# Side-chain substitutions in a minibinder against an F5/8 type C domain

The surface this binder covers is a patch of loops on an F5/8 type C domain-containing protein from Opitutaceae bacterium TSB47. The binder, 79 residues long, lays two helices and their connecting loop across it. All structures and binding outcomes here are computed, and none has been tested experimentally.

Target: MPDDIGPNIAFGKTHKSSDINMSGWDGGLTDGVWSSAKGSTYATGKSGKFPKAVTIDLEGKSTIAYIHTGVPKIGFTKTIEASISEDGENFTTVGKHDFKMGTENRHLYAFKPAAARYIRLTFLENHPKPGKGGYPAAHCFVSEVEVYGPKGSGPASDE

Starting binder: SLEDFLRAFMALFESFMEQLADTLAAFYRNMLRFPENGGSEEEIERLIQRFMEIIQKKFRRFLEEFQELLREFMESQDD

This is the structural model for those sequences.
């Protein structure tokens, strides 16, 4: 993490998913917990129709430069594209990353500081499931999402 | 069995306590950063409220999962 950052403005913020979430796995995206416990880990529904997405409302415009997220040891989550928006309709891509399966791993999307109110994680594909049987392979899991701006950029402000 | 129930409860409780500690640490880091980055008293109050809401949800979930464990234990005692 860079030294000169503001607070995590995603903490406790709400989100909307493109897919109906797996029961009990729609909390925990922004609760400060990176473990894979049910209720503290986000998961999409079982639909195999990609892309899927989750959008976090930061509840106001802020200057942001970092999105920090990760995937837990469980599941087959692979490609996540991060994008930002001021209006919730027009999104600008700020990065794309392929996560490893089978281990907890994190990624920092770092980009030129920009005004945003919404951030979106778009799930583009999952790793192939190595065998047949068990849970559907299409669930996408996320441990946590944190959002930061440069130092001095604080909570959302219109002014 | 009773042993299975107690092991499952201890795992549930430990997970709950770890989650509370993690949420508290995240809240504390934000409390340190908001004032240094122009956070108003109103923004700090909202941060405290969000923290409290998260804790309440985690406690409610813990109670729901505990009740489910207890139900499963009671059913295993039906002969």
């Amino acid at each position: 993490m860079p030294d000169d950052i503001g607070p995590n403005i995603a903490f406790g913020k709400t989100h909307k998913s493109s897919d109906i979430n797996m029961s009990g796995w729609d909390g925990g995206l922004t609760d400060g917990v990176w473990s894979s416990a049910k209720g503290s880990t986000y998961a999409t529904g079982k639909s195999g129709k990609f892309p899927k997405a989750v959008t976090i409302d930061l509840e106001g415009k802020s200057t942001i430069a970092y999105i920090h997220t990760g995937v837990p040891k469980i599941g087959f989550t692979k490609t996540i594209e991060a994008s930002i928006s001021e209006d919730g309709e027009n999104f600008t891509t700020v990065g794309k990353h392929d996560f490893k399966m089978g281990t907890e791993n994190r990624h920092l999307y770092a980009f030129k500081p920009a005004a945003a109110r919404y951030i979106r994680l778009t799930f583009l594909e999952n790793h192939p499931k190595p065998g047949k049987g068990g849970y559907p392979a299409a669930h996408c899991f996320v441990s946590e999402v944190e959002v930061y701006g440069p130092k001095g950029s604080g909570p959302a402000s219109d002014e | 069995s009773l042993e299975d129930f107690l092991r499952a409860f201890m795992a549930l409780f430990e997970s709950f306590m770890e989650q509370l500690a993690d949420t508290l640490a995240a809240f504390y880091r934000n409390m340190l950063r908001f004032p240094e980055n122009g956070g108003s008293e109103e923004e700090i109050e909202r941060l405290i409220q969000r923290f409290m809401e998260i804790i309440q949800k985690k406690f409610r979930r813990f109670l729901e999962e505990f009740q489910e464990l207890l139900r499963e234990f009671m059913e295993s005692q039906d002969d």

Each design modifies the current lead, initially the starting binder, and is compared with it. Substituted residues always belong to the binder.

## Design 1: phenylalanine in place of Ala26

Ala26, in helix 1, rests against target Phe11. Predicted affinity is far lower with the substitution, and no reliable bound arrangement emerges. The space probably cannot hold a ring.

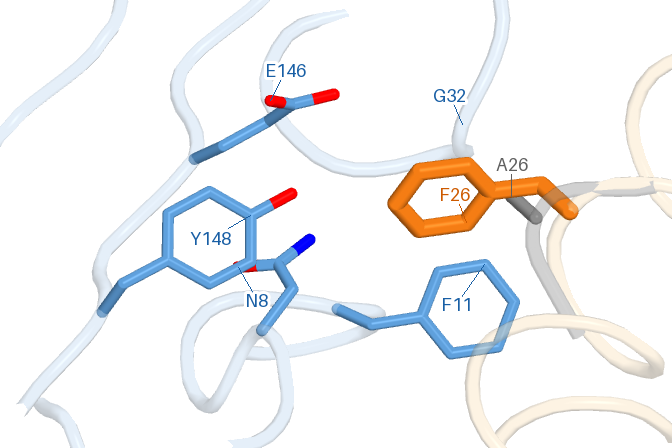
Phenylalanine in place of Ala26 near target Asn8, Phe11 and Gly32, with the old side chain gray, the new one orange and target residues blue. Dashes in these pictures mark polar contacts in a single prediction; some don't hold up in repeat predictions, and the text doesn't count them.

## Design 2: serine in place of Thr23, leucine in place of Phe27, tyrosine in place of Glu43

Thr23 and Phe27, in helix 1, touch target Phe11, and Thr23 hydrogen-bonds to the target's Asp31 backbone. Glu43, in helix 2, meets target Pro155.

Predicted affinity falls. Leu27 and Tyr43 keep their partners, but Ser23 retains only the hydrogen bond, and binder Phe34 loses its contacts. Thinner packing around Phe11 may be responsible, though no substitution is isolated.

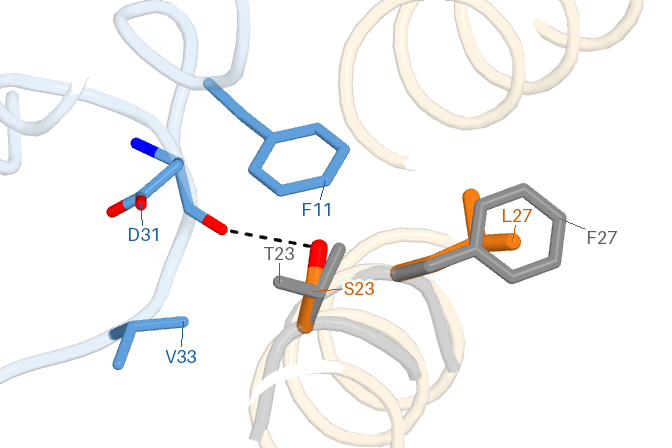
Serine in place of Thr23 and leucine in place of Phe27, with target Phe11, Asp31 and Val33.

## Design 3: leucine in place of Phe51, methionine in place of Ile54, lysine in place of Arg61

In helix 2, Phe51 touches target Phe11, and Ile54 touches Phe11 and Asp31. Arg61 lies against target Lys38 and Gly39, hydrogen-bonding to the Lys38 backbone.

The variant has lower predicted affinity. Met54 adds target Gly12, but Leu51 makes no lasting contact and Lys61 only grazes the surface. Losing aromatic packing on Phe11 is one plausible cause.

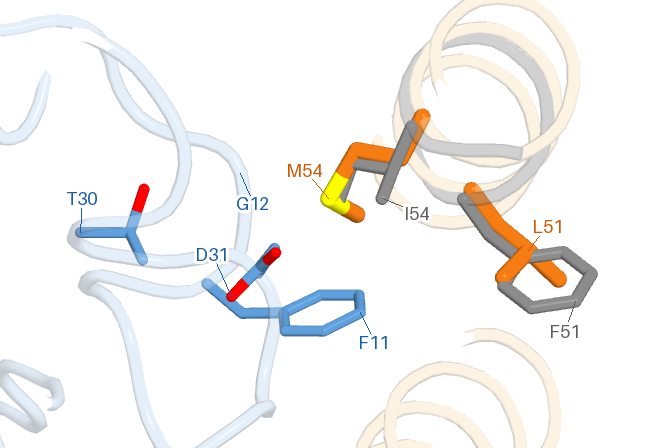
Methionine in place of Ile54 and leucine in place of Phe51, with target Phe11, Gly12, Thr30 and Asp31.

## Design 4: glutamine in place of Asp22, glutamine in place of Phe34, lysine in place of Arg61

Asp22, in helix 1, touches target Val33; Phe34, in the loop, touches target Pro7 and Pro155; Arg61 meets target Lys38 and Gly39.

Predicted affinity is essentially unchanged. Gln22 adds a hydrogen bond to the target's Trp34 backbone, while Gln34 only brushes Pro7, Lys61 keeps just Gly39, and binder Asn37 loses its contacts. Either gains offset losses or these contacts matter little.

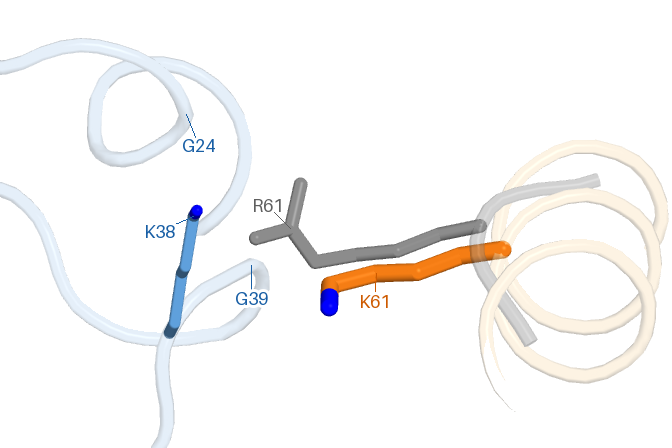
Lysine in place of Arg61, with target Gly24, Lys38 and Gly39.

## Design 5: tyrosine in place of Gln19

Gln19, in helix 1, packs against target Val33 and hydrogen-bonds to Ser40. With tyrosine, predicted affinity drops sharply and the complex cannot be modelled confidently. A rigid ring may not fit where a flexible amide does.

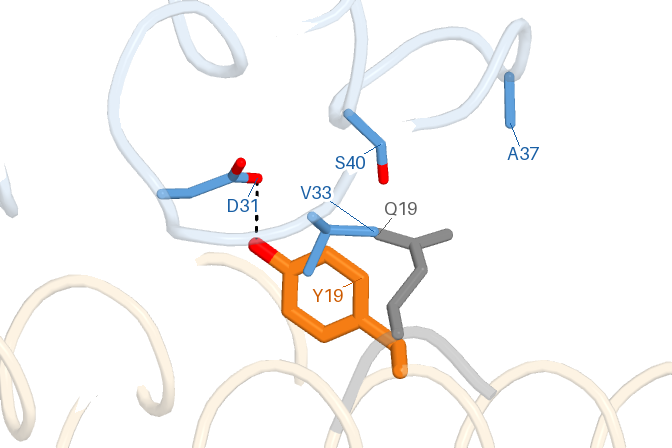
Tyrosine in place of Gln19, with target Asp31, Val33, Ala37 and Ser40.

## Design 6: threonine in place of Asp22

Asp22 contacts only target Val33. This substitution lowers predicted affinity. Thr22 still touches Val33, so the contacts offer no explanation; its branching close to the backbone may suit the helix poorly.

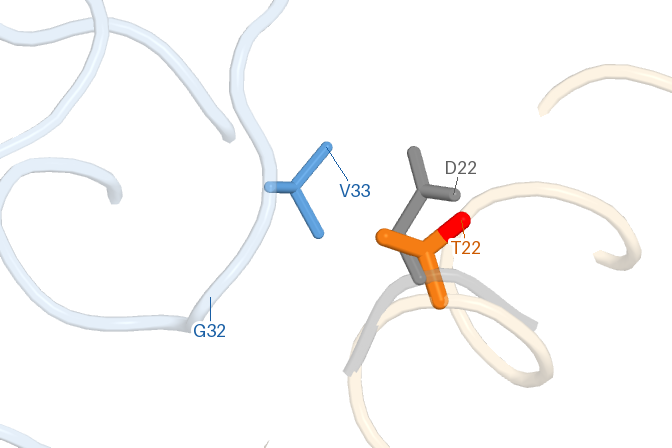
Threonine in place of Asp22, with target Gly32 and Val33.

## Design 7: arginine in place of Asn30, glycine in place of Phe34, histidine in place of Asn37

Asn30, in helix 1, hydrogen-bonds to the target's Asn8 backbone. Phe34 and Asn37 touch target Pro7; Phe34 also meets Pro155, and Asn37 hydrogen-bonds to the Gly152 backbone.

Predicted affinity is lower. Arg30 reaches Pro7 and Phe11 but forfeits the hydrogen bond and brings positive charge near target Lys13. Gly34 loses contact, and His37 skims Pro155. Any of these could contribute.

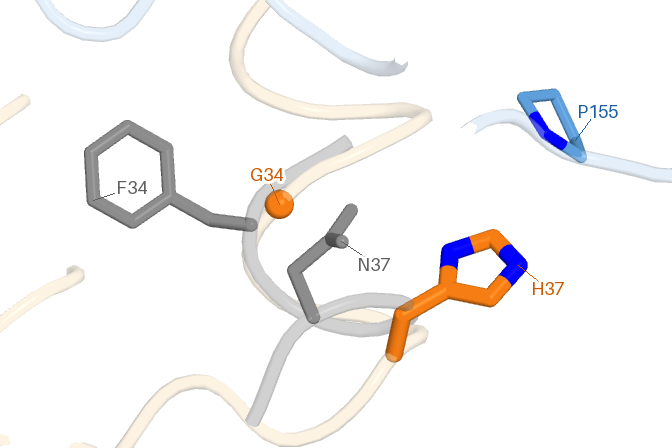
Histidine in place of Asn37 and glycine in place of Phe34 near target Pro155, with the old binder overlaid on the new pose.

## Design 8: tyrosine in place of Ala26, phenylalanine in place of Asn37, tyrosine in place of Ile54

Ala26 and Ile54 both touch target Phe11, while Asn37 meets target Pro7 and Gly152. A large fall in predicted affinity follows, with no dependable pose. Crowding at position 26 could suffice, as design 1 suggests, but the other rings may add to it.

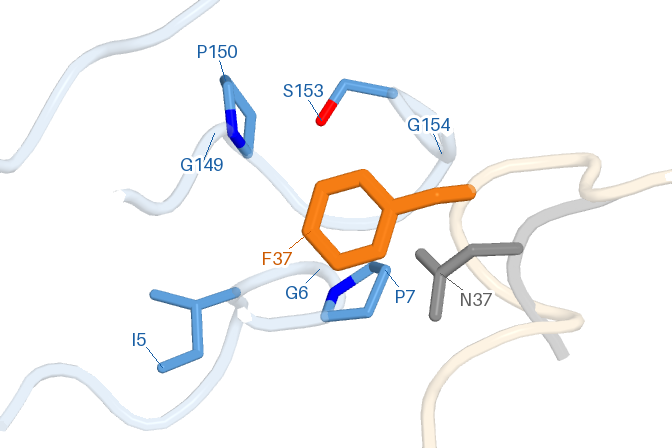
Phenylalanine in place of Asn37, overlaid on the earlier design's pose, near target Pro7, Pro150 and Ser153.

## Design 9: glutamate in place of Asp22, aspartate in place of Glu43, arginine in place of Lys58

Asp22 touches target Val33, and Glu43 target Pro155. Lys58, in helix 2, forms a salt bridge with target Asp31 and a hydrogen bond with Ser40.

Predicted affinity holds steady. Glu22 adds hydrogen bonds to target Trp34 and Ser35, Asp43 keeps Pro155, and Arg58 keeps the salt bridge but loses Ser40. Preserving every charge may explain the tolerance.

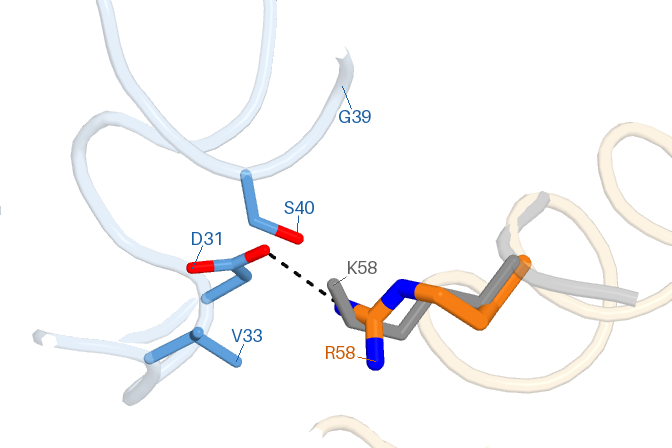
Arginine in place of Lys58, with target Asp31, Val33, Gly39 and Ser40.

## Design 10: methionine in place of Glu43

Glu43 sits against target Pro155. Methionine leaves predicted affinity about level, although it also reaches target Ala156 and Ser157. This stretch near the chain's end may be too mobile to reward extra packing.

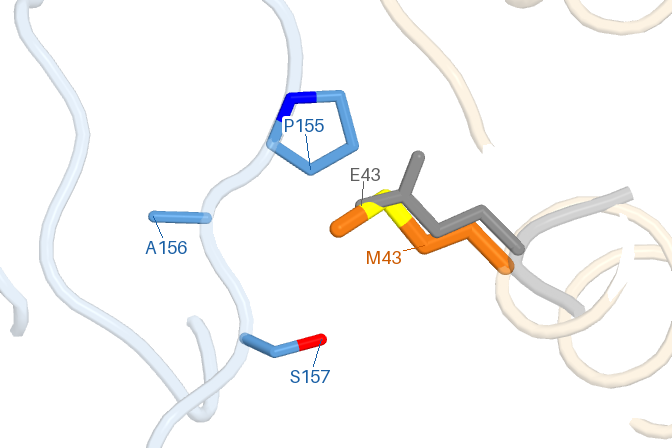
Methionine in place of Glu43, with target Pro155, Ala156 and Ser157.

## Design 11: leucine in place of Arg50

Arg50, in helix 2, lies against target Gly12 and Lys13. It forms a salt bridge with target Glu59, but its charge sits close to that of Lys13.

Predicted affinity is higher, and this design becomes the current lead. Leu50 keeps the packing, while binder Arg46 takes over the bridge to Glu59. The gain probably comes from removing repulsion without giving up an ion pair.

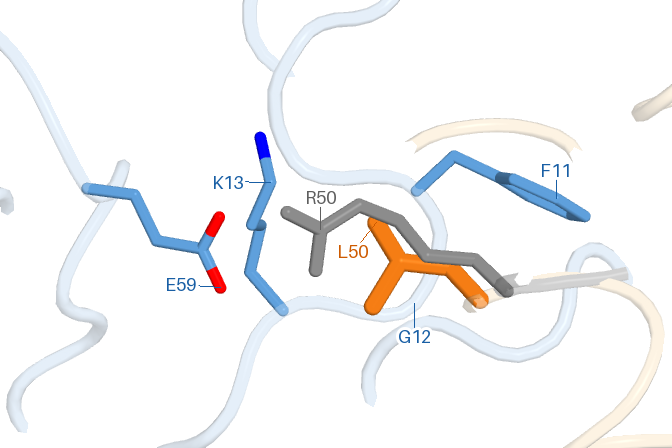
Leucine in place of Arg50, with target Phe11, Gly12, Lys13 and Glu59.

## Design 12: asparagine in place of Arg61

In the current lead, Arg61 touches target Gly39 and hydrogen-bonds to the Gly24 backbone. Predicted affinity barely moves. Asn61 makes no persistent contact, suggesting that arginine contributes little here.

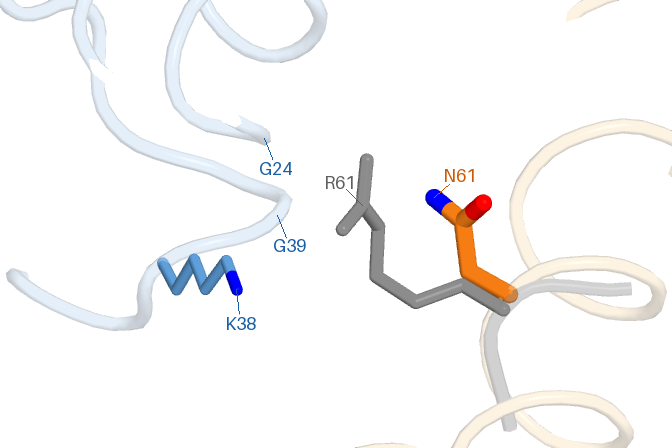
Asparagine in place of Arg61, with target Gly24, Lys38 and Gly39.

## Design 13: tyrosine in place of Arg61

The substitution removes the same arginine from beside target Gly24 and Gly39. Predicted affinity stays much the same. Tyr61 packs against target Lys38 and Gly39, so a ring fits, without evident benefit.

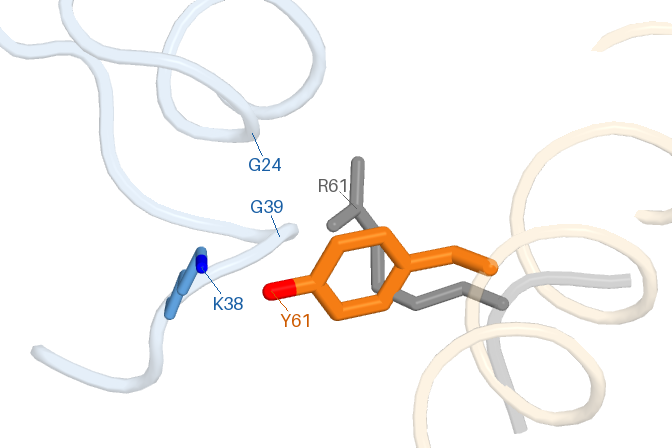
Tyrosine in place of Arg61, with target Gly24, Lys38 and Gly39.

## Design 14: tryptophan in place of Glu36

Glu36, in the loop, forms a salt bridge with target Lys151. There is no appreciable change in predicted affinity. Trp36 finds no stable partner, and binder Phe34 and Asn37 leave target Pro7, so these contacts appear dispensable.

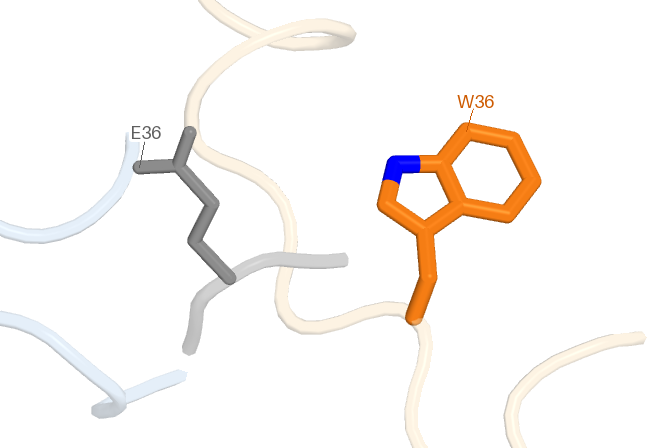
Tryptophan in place of Glu36, with the old binder overlaid on the new pose and no target residue close enough to draw.

## Design 15: alanine in place of Arg33, methionine in place of Phe34, phenylalanine in place of Arg61

Arg33, in helix 1, touches target Ile5, Gly6 and Pro7. Phe34 meets target Pro7 and Pro155, and Arg61 target Gly24 and Gly39.

Predicted affinity rises, making this the current lead, with Leu50 retained. Ala33 keeps Gly6 and Pro7, Met34 makes only glancing contacts, and Phe61 packs against target Lys38 and Gly39. Binder Asn30 gains Pro7, and binder Glu65 forms a salt bridge with Lys38. A smaller residue at 33 may let the helix settle, and removing charge at 61 may favor the bridge, but the effects cannot be separated.

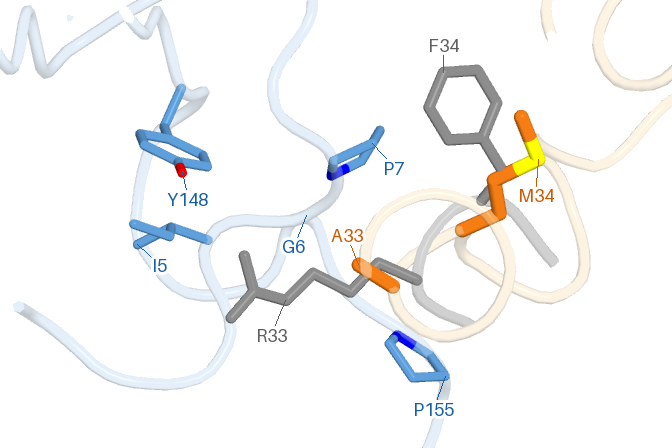
Alanine in place of Arg33 and methionine in place of Phe34, with target Ile5, Gly6, Pro7 and Pro155.

## Design 16: lysine in place of Asp22

Asp22 still touches target Val33. Reversing its charge leaves predicted affinity comparable, and the current lead stands. Lys22 keeps Val33, while binder Gln19 loses it and Ala26 gains target Gly32. Charge seems unimportant here.

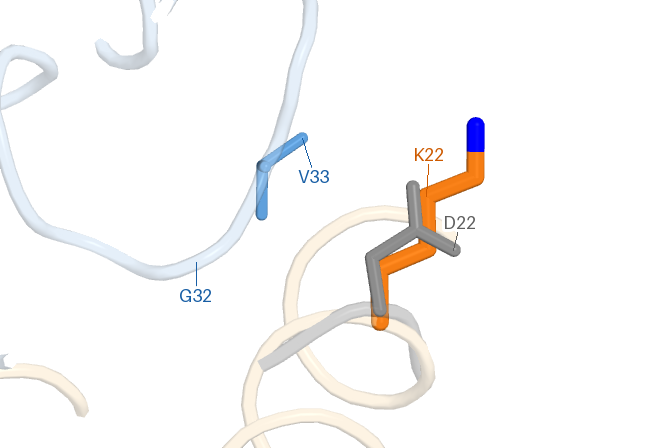
Lysine in place of Asp22, with target Gly32 and Val33.

## The final design

Design 15 is the best overall, with a confidently modelled interface and far higher predicted affinity than the starting binder. It carries Ala33, Met34, Leu50 and Phe61.

Final binder: SLEDFLRAFMALFESFMEQLADTLAAFYRNMLAMPENGGSEEEIERLIQLFMEIIQKKFRFFLEEFQELLREFMESQDD

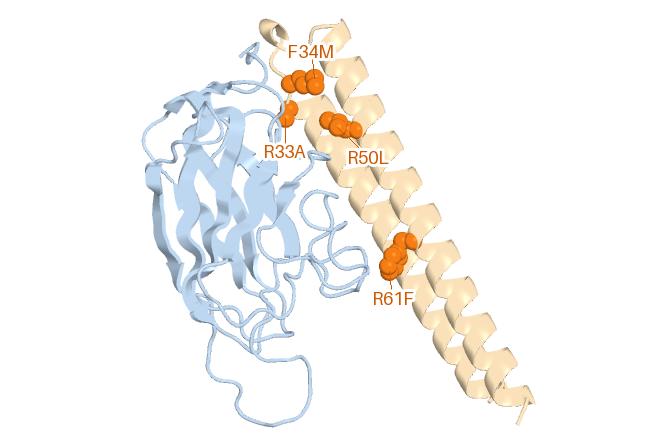
The final complex, target pale blue and binder pale orange, with side chains that differ from the start as orange spheres.

## What this target wants from a binder

The predictions favor a close, largely nonpolar fit around target Phe11, supplied by binder Thr23, Ala26, Phe27, Leu47, Phe51 and Ile54. Position 26 appears to need a small side chain; evidence for the others comes from contacts or combined substitutions.

Around this center, the favored design keeps Gln19 against target Val33 and Ser40, and backbone hydrogen bonds from Thr23 and Asn30. Binder Lys58, Arg46 and Glu65 pair with target Asp31, Glu59 and Lys38, respectively. Position 50 is better with leucine than arginine, and Ala33, Met34 and Phe61 help as a set. Positions 36, 43 and 61 tolerate varied chemistry.

The predictions argue against aromatic rings at 19 and 26, threonine at 22, smaller side chains around target Phe11, and positive charge beside target Lys13.